The surface this nanobody covers on the ribonuclease P protein component from the Terrabacteria group is mostly loop, with a little helix and strand. It offers exposed backbone for hydrogen bonding alongside nonpolar side chains.

Target sequence: MQRHLRLRRQEDFASLRAHGQVWRHRLLILSVLPNGLPHNRYGFVTSKQLGHAVVRNRVRRLLREAVRGADPYLLPGHDMVFVARRTIASQPFAVVDEAVTSSLQRSGLWIEGQTS

Starting nanobody: QVQLQESGGGLVQAGGSLRLSCAASGITISNNALAWYRQTPGKQRERIAIINNQGNTSYVDSVKGRFTISRDDAKNTMYLQMNSLIPEDTAVYYCNLILVVNRRQNDFWGRGTQVTVSS

The predicted pose of the binder on its target:
């Protein structure tokens, strides 16, 4: 994931926590806030409750990869944080990818939103 | 044949307002994202507003709060309401329809309409 697409500053994470709109999934929590930029920025949060550093690093890698695949098809101009829940720890990529995709769909961020 | 036609451009004094329209034919816009771009001579075309098929929008900071993108799917038309215009908004404005097929993005463009903001 390109460096300018990363959410890095504590104040940006704090703003999302304070003002972001939230969607909950069994595996993760998505927070979204408009940012006024021509592109999206992404943060990935893994807590110690998820497991050891190897587990947390794997989960972060899987989330980053799923989001990389989605980014070209999302509305730009949003800061997003994906907070991993304990239930994601041992899940394969396909399951993580589905969780990311469905959460983004519920948030209305896909360029072509789901018709039901 | 997909065709996009902009209208509503022209000359306006700073502080004024304009409403741009983009009428589509050859495609029904209801399932597509739509955008407005603008271009000044010597610079790359800049996306300034986008609206998806669910009505969610995104704006660049330079127009946020002053410009409003909207869509009327029944009329197959997109709009850009431009308020509090400044000379820096002078540009050619382009309508853009975004079509995603088999994970491939295809863009359709209008011919553009000139907006000139005088001081």
């Amino acid at each position: 994931m390109q460096r300018h697409l990363r959410l890095r500053r504590q104040e940006d994470f704090a703003s999302l926590r304070a003002h972001g709109q939230v969607w909950r999934h069994r595996l993760l929590i998505l927070s979204v806030l408009p940012n006024g930029l021509p592109h999206n920025r992404y943060g990935f949060v893994t807590s110690k409750q998820l497991g050891h550093a190897v587990v947390r690093n794997r989960v972060r890698r899987l989330l980053r990869e799923a989001v990389r695949g989605a980014d070209p098809y999302l509305l730009p101009g949003h800061d997003m944080v994906f907070v991993a829940r304990r239930t994601i720890a041992s899940q394969p990529f396909a399951v993580v990818d589905e969780a990311v995709t469905s959460s983004l769909q519920r948030s209305g961020l896909w360029i072509e939103g789901q018709t039901s | 044949q997909v065709q996009l036609q902009e209208s509503g451009g022209g000359l306006v004094q700073a502080g004024g307002s304009l409403r741009l329209s983009c009428a589509a034919s050859g495609i029904t816009i209801s399932n597509n994202a739509l955008a407005w771009y603008r271009q000044t001579p010597g610079k790359q075309r800049e996306r300034i507003a986008i609206i998806n098929n669910q009505g969610n929008t995104s704006y660049v900071d330079s127009v946020k709060g002053r410009f409003t993108i909207s869509r009327d799917d029944a009329k197959n038309t997109m709009y850009l309401q431009m308020n509090s215009l400044i000379p820096e908004d002078t540009a050619v404005y382009y309508c853009n329809l975004i079509l995603v097929v088999n994970r491939r993005q295809n863009d359709f463009w209008g011919r553009g309409t000139q907006v000139t903001v005088s001081s």

All structures and outcomes here reflect how a predictive model sees the interface, and none comes from an experiment. Numbering runs sequentially along each chain and follows no antibody scheme. Target residues are marked as such, and all others belong to the binder. Each variant is made from and compared with the parent sequence, the best design up to that point.

Q: N31 in CDR1 grazes target E112. In CDR2, N52 rests against target L75 and I111 and hydrogen-bonds to the backbone of target G108 and W110, while S58 bonds to that of target P76. What follows from N to D at position 31, N to L at position 52 and S to T at position 58?

A: Binding is predicted to weaken greatly, and no reliable pose emerges. Leucine cannot make asparagine's side-chain hydrogen bonds, which may contribute.

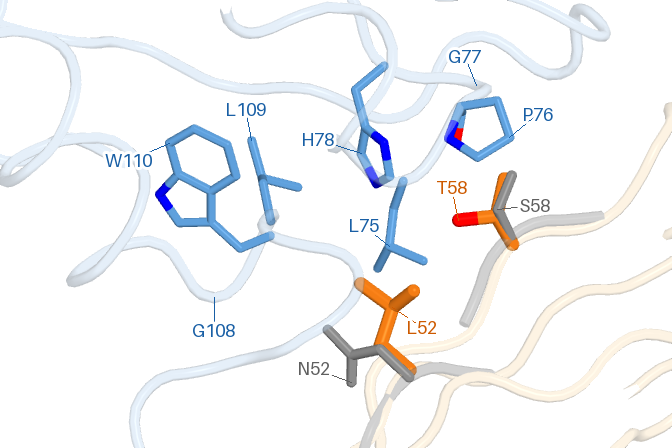
Positions 52 (N to L) and 58 (S to T) are overlaid on the parent pose, with old side chains gray, new ones orange and target residues, including P76 and G108, blue. Throughout, dashed lines are the polar contacts of just the one model drawn; only those that persist from model to model count as bonds in the text.

Q: N56 hydrogen-bonds to the target backbone at G108, as S58 does at P76. R103 in CDR3 lies against target Y73 and bonds to it through its own backbone. What about N to Y at position 56, S to F at position 58 and R to L at position 103?

A: This variant is predicted to weaken binding sharply and cannot be placed with confidence. Large rings probably fit poorly where small polar groups meet the target backbone.

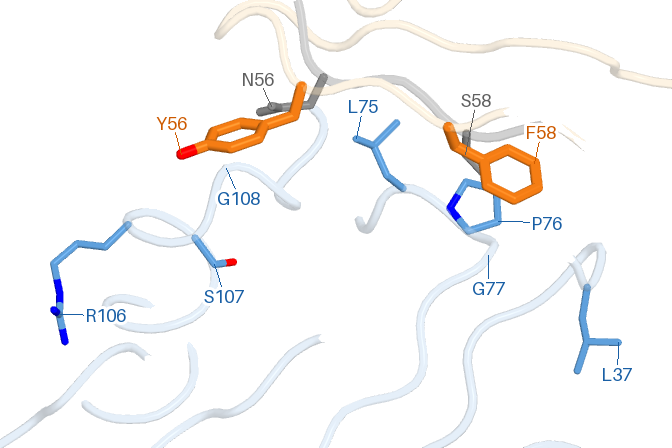
Positions 58 (S to F) and 56 (N to Y) appear with target P76 and G108.

Q: V100 in CDR3 touches target Y73 and E112, while S58 and R103 hold target P76 and Y73, respectively. How do S to T at position 58, V to R at position 100 and R to F at position 103 fare?

A: Predicted binding is much weaker, with no dependable pose. A long, charged arginine may not suit valine's site, though the other substitutions could matter as much.

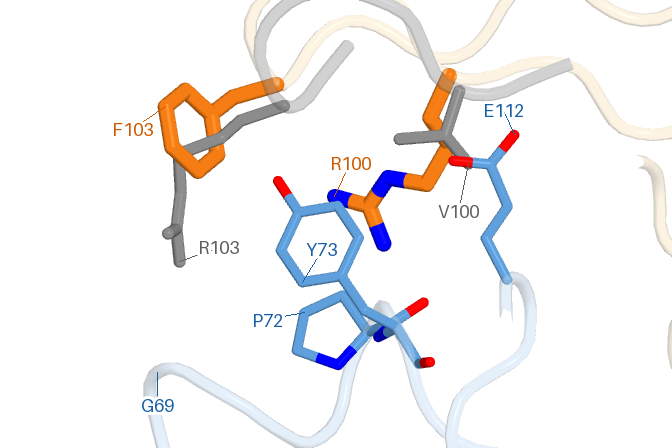
Positions 100 (V to R) and 103 (R to F) are overlaid on the parent pose near target Y73 and E112.

Q: A33 in CDR1 sits against target I111, Y59 in CDR2 brushes target G36, and V100 meets target Y73 and E112. What comes of A to D at position 33, Y to W at position 59 and V to Y at position 100?

A: Together they are predicted to weaken binding severely, leaving the placement uncertain. One plausible cost is burying a charged aspartate against nonpolar target I111.

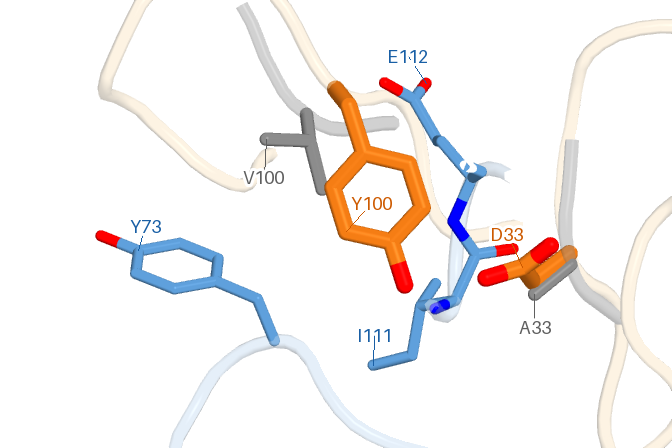
Positions 100 (V to Y) and 33 (A to D) are overlaid on the parent pose beside target Y73, I111 and E112.

Q: N31 skims target E112, and N52 bonds to target G108 and W110. N53 in CDR2 touches target E112 and bonds to the backbone of target G113. What happens with N to Q at position 31, N to D at position 52 and N to R at position 53?

A: A large weakening is predicted, without a trustworthy pose. Aspartate's side chain cannot donate a hydrogen bond, so it may be a poor partner for the target's backbone carbonyls.

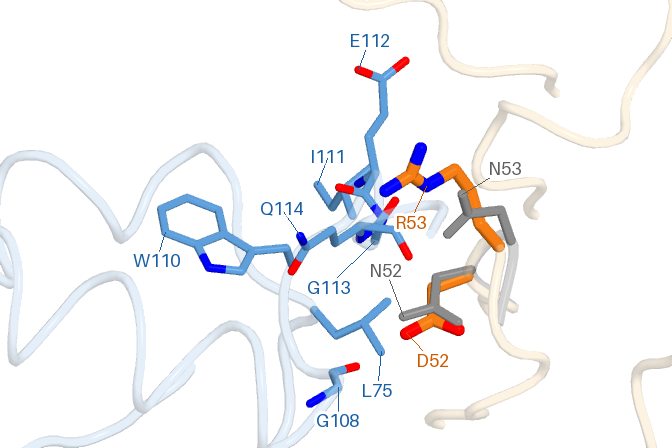
Positions 52 (N to D) and 53 (N to R) are overlaid on the parent pose near target G108, W110 and E112.

Q: I50 in CDR2 leans on target L75 and P76, and V100 on target Y73 and E112. What is the effect of I to V at position 50 with V to I at position 100?

A: The pair is predicted to weaken binding, and the pose is unresolved. Both sites stay nonpolar, which suggests that size or shape matters at one or both.

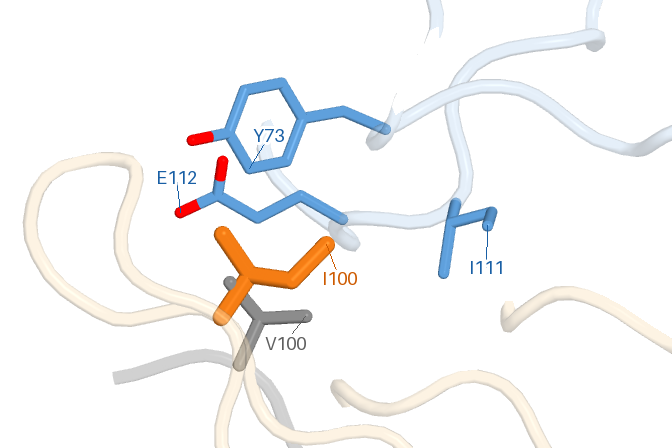
Position 100 (V to I) appears with target Y73, I111 and E112.

Q: S58 bonds to the backbone of target P76, and V100 contacts target Y73 and E112. How does the design respond to S to G at position 58 and V to N at position 100?

A: Binding is predicted to weaken markedly, and no convincing complex forms. Losing serine's hydroxyl or making a packing residue polar could each be responsible.

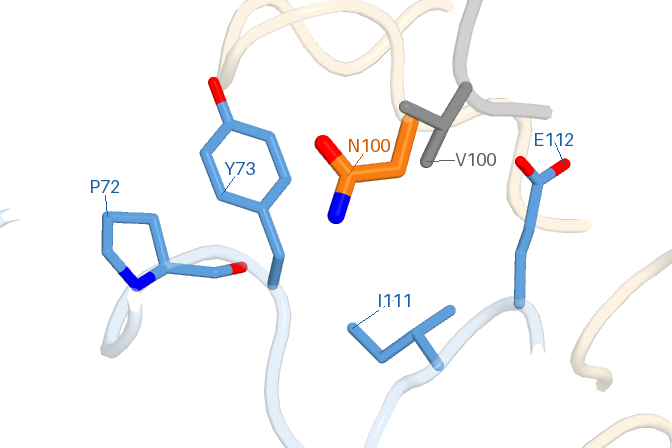
Position 100 (V to N) is overlaid on the parent pose beside target Y73 and E112.

Q: N53 touches target E112 and bonds to target G113, while T57 in CDR2 just reaches target H78. What do N to F at position 53 and T to V at position 57 do?

A: They are predicted to strengthen binding, and both enter the parent sequence. F53 lies along target I111, E112 and G113, V57 grazes target L75, and N31 gains a backbone-to-backbone hydrogen bond with target G113. The ring's broader packing probably outweighs the lost asparagine bond, although neither substitution is tested alone.

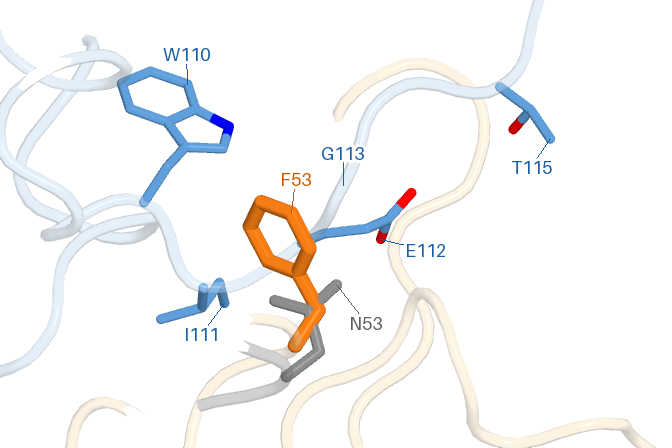
Position 53 (N to F) appears with target I111, E112 and G113.

Q: I50 rests on target L75 and P76, and I98 in CDR3 now only brushes target I111. What results from I to V at position 50 and I to L at position 98?

A: The variant is predicted to weaken binding greatly and has no reliable placement. V50 recurs in a losing variant, hinting that valine is too short for this patch.

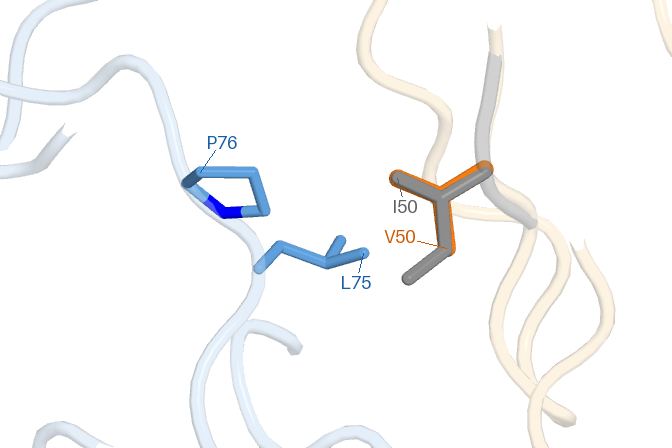
Position 50 (I to V) is overlaid on the parent pose beside target L75 and P76.

Q: I98 lightly touches target I111, and its neighbour L99 has no consistent target contact. What about I to V at position 98 with L to D at position 99?

A: Predicted binding weakens steeply, and the pose is uncertain. The contacts do not explain this, though an altered CDR3 shape is possible.

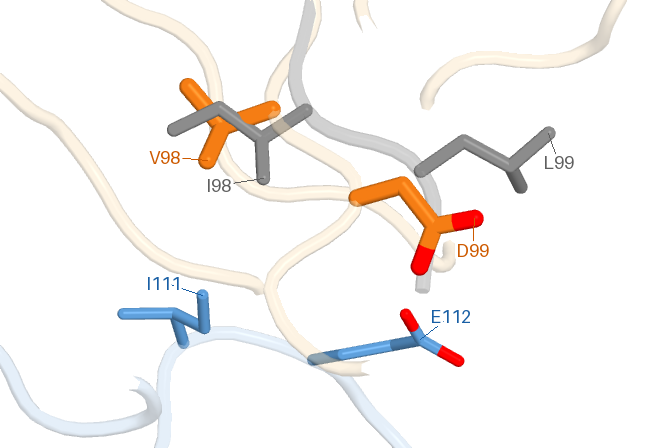
Positions 98 (I to V) and 99 (L to D) are overlaid on the parent pose near target I111 and E112.

Q: T28 in CDR1 makes no lasting contact, V100 meets target Y73 and E112, and Q105 in CDR3 skims target P72. How do T to S at position 28, V to F at position 100 and Q to R at position 105 fare?

A: This set is predicted to strengthen binding greatly, and all three join the parent sequence. F100 reaches target I111 as well as Y73 and E112, while S28 and R105 make no persistent contact. In the framework, R47 gains a hydrogen bond to the backbone of target P38 and rests on target P76, and V60 meets target P38. N52 loses its packing against target L75, as does S58 against target P76. The larger ring plausibly fills its site better, but its contribution is not isolated.

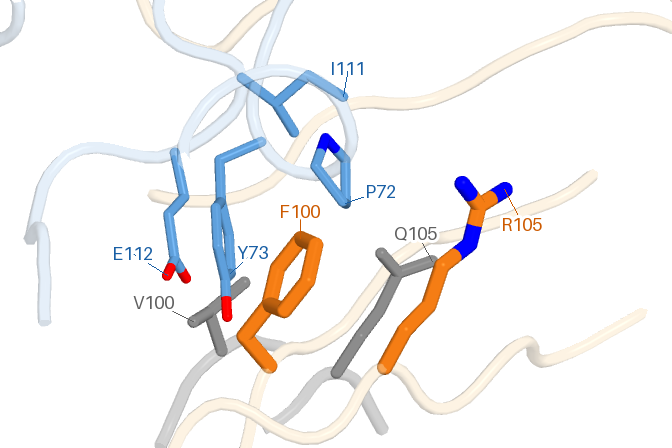
Positions 100 (V to F) and 105 (Q to R) appear with target P72, Y73, I111 and E112.

Q: I50 spans target L75 and P76, and the backbone of R103 bonds to target Y73. What follows from I to L at position 50 and R to K at position 103?

A: Though conservative, these substitutions are predicted to weaken binding sharply. The pose shifts, L50 keeps only target L75, and K103 merely grazes target Y73. Isoleucine's branching may matter, and arginine may help position its own backbone.

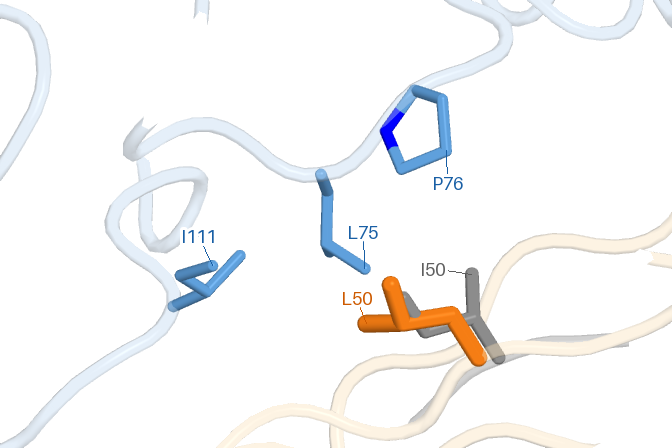
Position 50 (I to L) appears with target L75, P76 and I111.

Q: N52 bonds to target G108 and W110 and touches target I111, Q54 in CDR2 brushes target G108, and R103 bonds to target Y73. What happens with N to W at position 52, Q to Y at position 54 and R to S at position 103?

A: Much weaker binding is predicted, with no settled pose. Tryptophan probably cannot reproduce asparagine's compact bonding geometry.

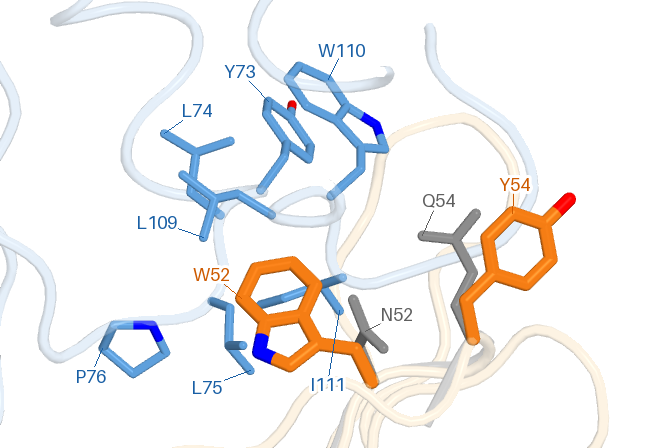
Positions 52 (N to W) and 54 (Q to Y) are overlaid on the parent pose near target L75, W110 and I111.

Q: S30 in CDR1 and N102 and R104 in CDR3 lack stable target contacts. What comes of S to K at position 30, N to D at position 102 and R to K at position 104?

A: Predicted binding is essentially unchanged, and the parent sequence stays. The new residues also make no regular contact, which probably explains the tolerance.

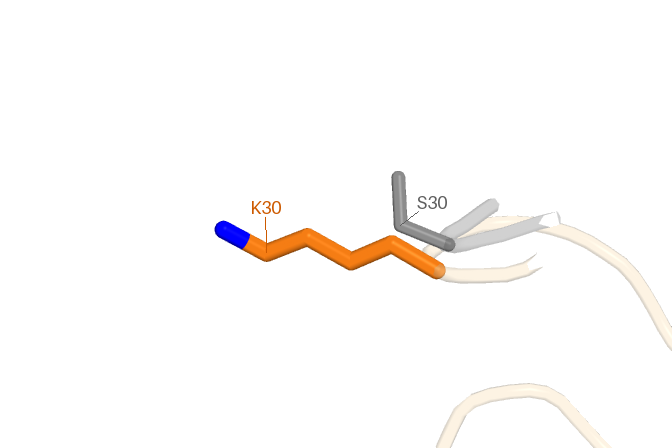
Position 30 (S to K) is shown with no target residue near enough to draw.

Q: Q54 just reaches target G108, and R103 bonds through its backbone to target Y73. What is the effect of Q to L at position 54 and R to N at position 103?

A: They are predicted to weaken binding severely, and the nanobody cannot be reliably placed. The contacts alone do not explain this, since asparagine has the same backbone groups, so arginine may support the loop's shape.

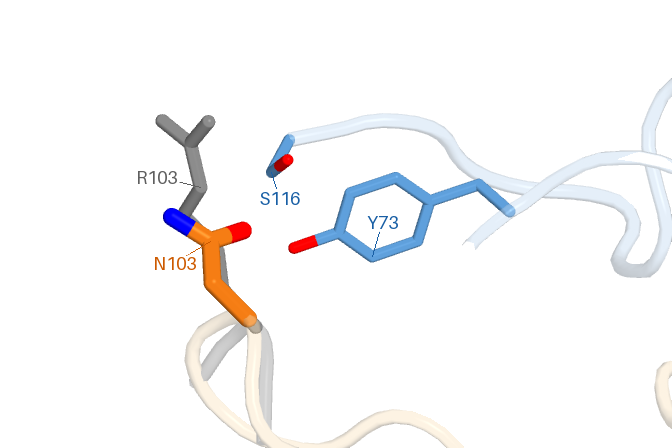
Position 103 (R to N) is overlaid on the parent pose near target Y73 and S116.

Q: A33 sits against target I111, and R103 bonds to target Y73. How does the design respond to A to F at position 33 and R to M at position 103?

A: Binding is predicted to weaken greatly, without a credible pose. A ring may crowd the space that alanine fits, although replacing R103 could also account for it.

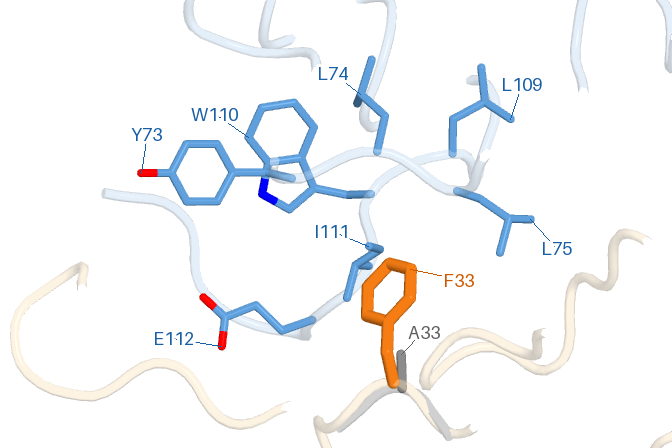
Position 33 (A to F) is overlaid on the parent pose beside target L75 and I111.

Q: I50 covers target L75 and P76, N52 bonds to target G108 and W110, and Y59 skims target G36. What do I to L at position 50, N to D at position 52 and Y to I at position 59 do?

A: The prediction is far weaker binding and an unresolved pose. L50 and D52 each appear in earlier losing variants, so poorer packing and lost hydrogen bonding are both plausible.

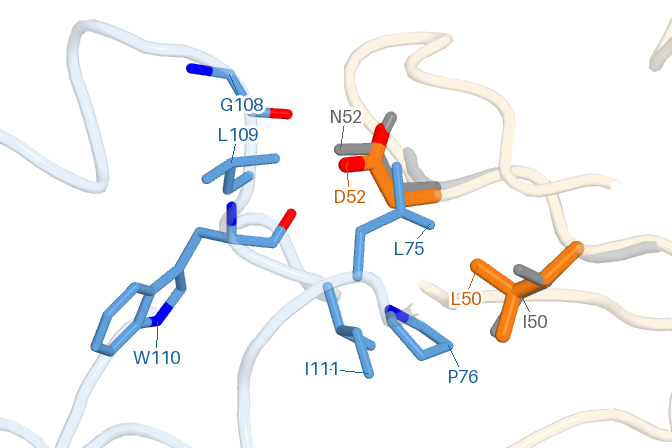
Positions 52 (N to D) and 50 (I to L) are overlaid on the parent pose near target L75, P76, G108 and W110.

Q: I98 now has no consistent contact, while F100 lies against target Y73, I111 and E112. What results from I to L at position 98 and F to I at position 100?

A: This variant is predicted to weaken binding sharply. I100 keeps target Y73 and E112 but loses target I111, which L98 only grazes, and V60 leaves target P38. This supports the idea that the ring's reach matters.

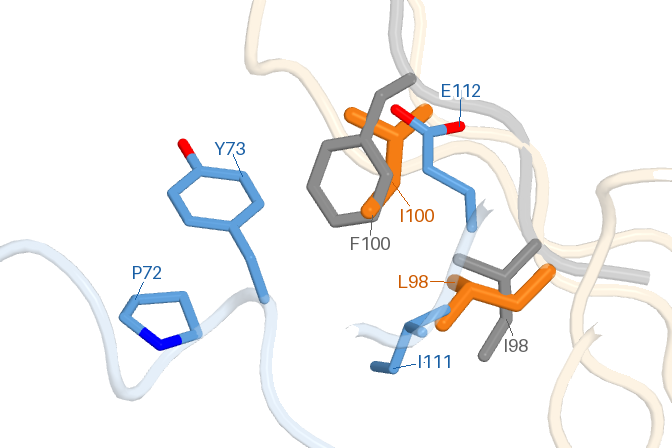
Positions 100 (F to I) and 98 (I to L) appear with target Y73, I111 and E112.

The best design overall carries S28, F53, V57, F100 and R105. It is predicted to bind far more strongly than the starting nanobody, with moderate confidence in the modelled interface.

Final sequence: QVQLQESGGGLVQAGGSLRLSCAASGISISNNALAWYRQTPGKQRERIAIINFQGNVSYVDSVKGRFTISRDDAKNTMYLQMNSLIPEDTAVYYCNLILFVNRRRNDFWGRGTQVTVSS

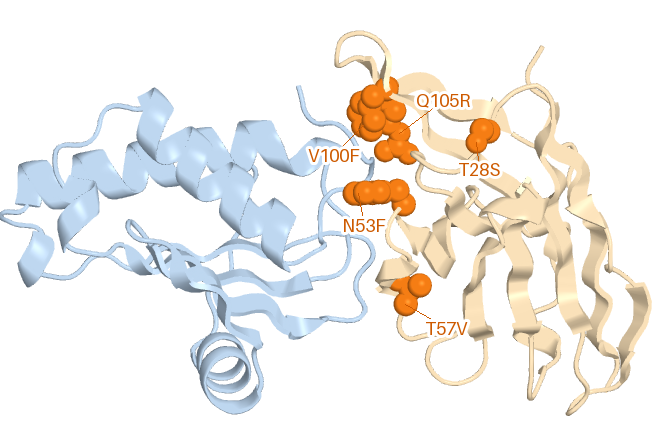
The whole final complex shows the target in pale blue and the binder in pale orange, with side chains that differ from the start as orange spheres.

Against this target, the predictions favor phenylalanine at binder positions 53 and 100, packed around target I111 and E112, with F100 also meeting target Y73. They favor keeping a small alanine at position 33 and isoleucine at position 50, the latter over target L75 and P76. Compact polar side chains at N52, N56 and S58 suit the exposed target backbone. N31 and R103 add hydrogen bonds through their own backbones, and framework residues R47, V60 and D61 cover the target loop around G36 and P38.

The predictions disfavor variants that put bulk or charge at position 33, replace N52, N56 or S58, or alter I50, I98 or R103 even conservatively, while positions 30, 102 and 104 appear tolerant. Because every variant combines substitutions, each preference at a single position remains an inference.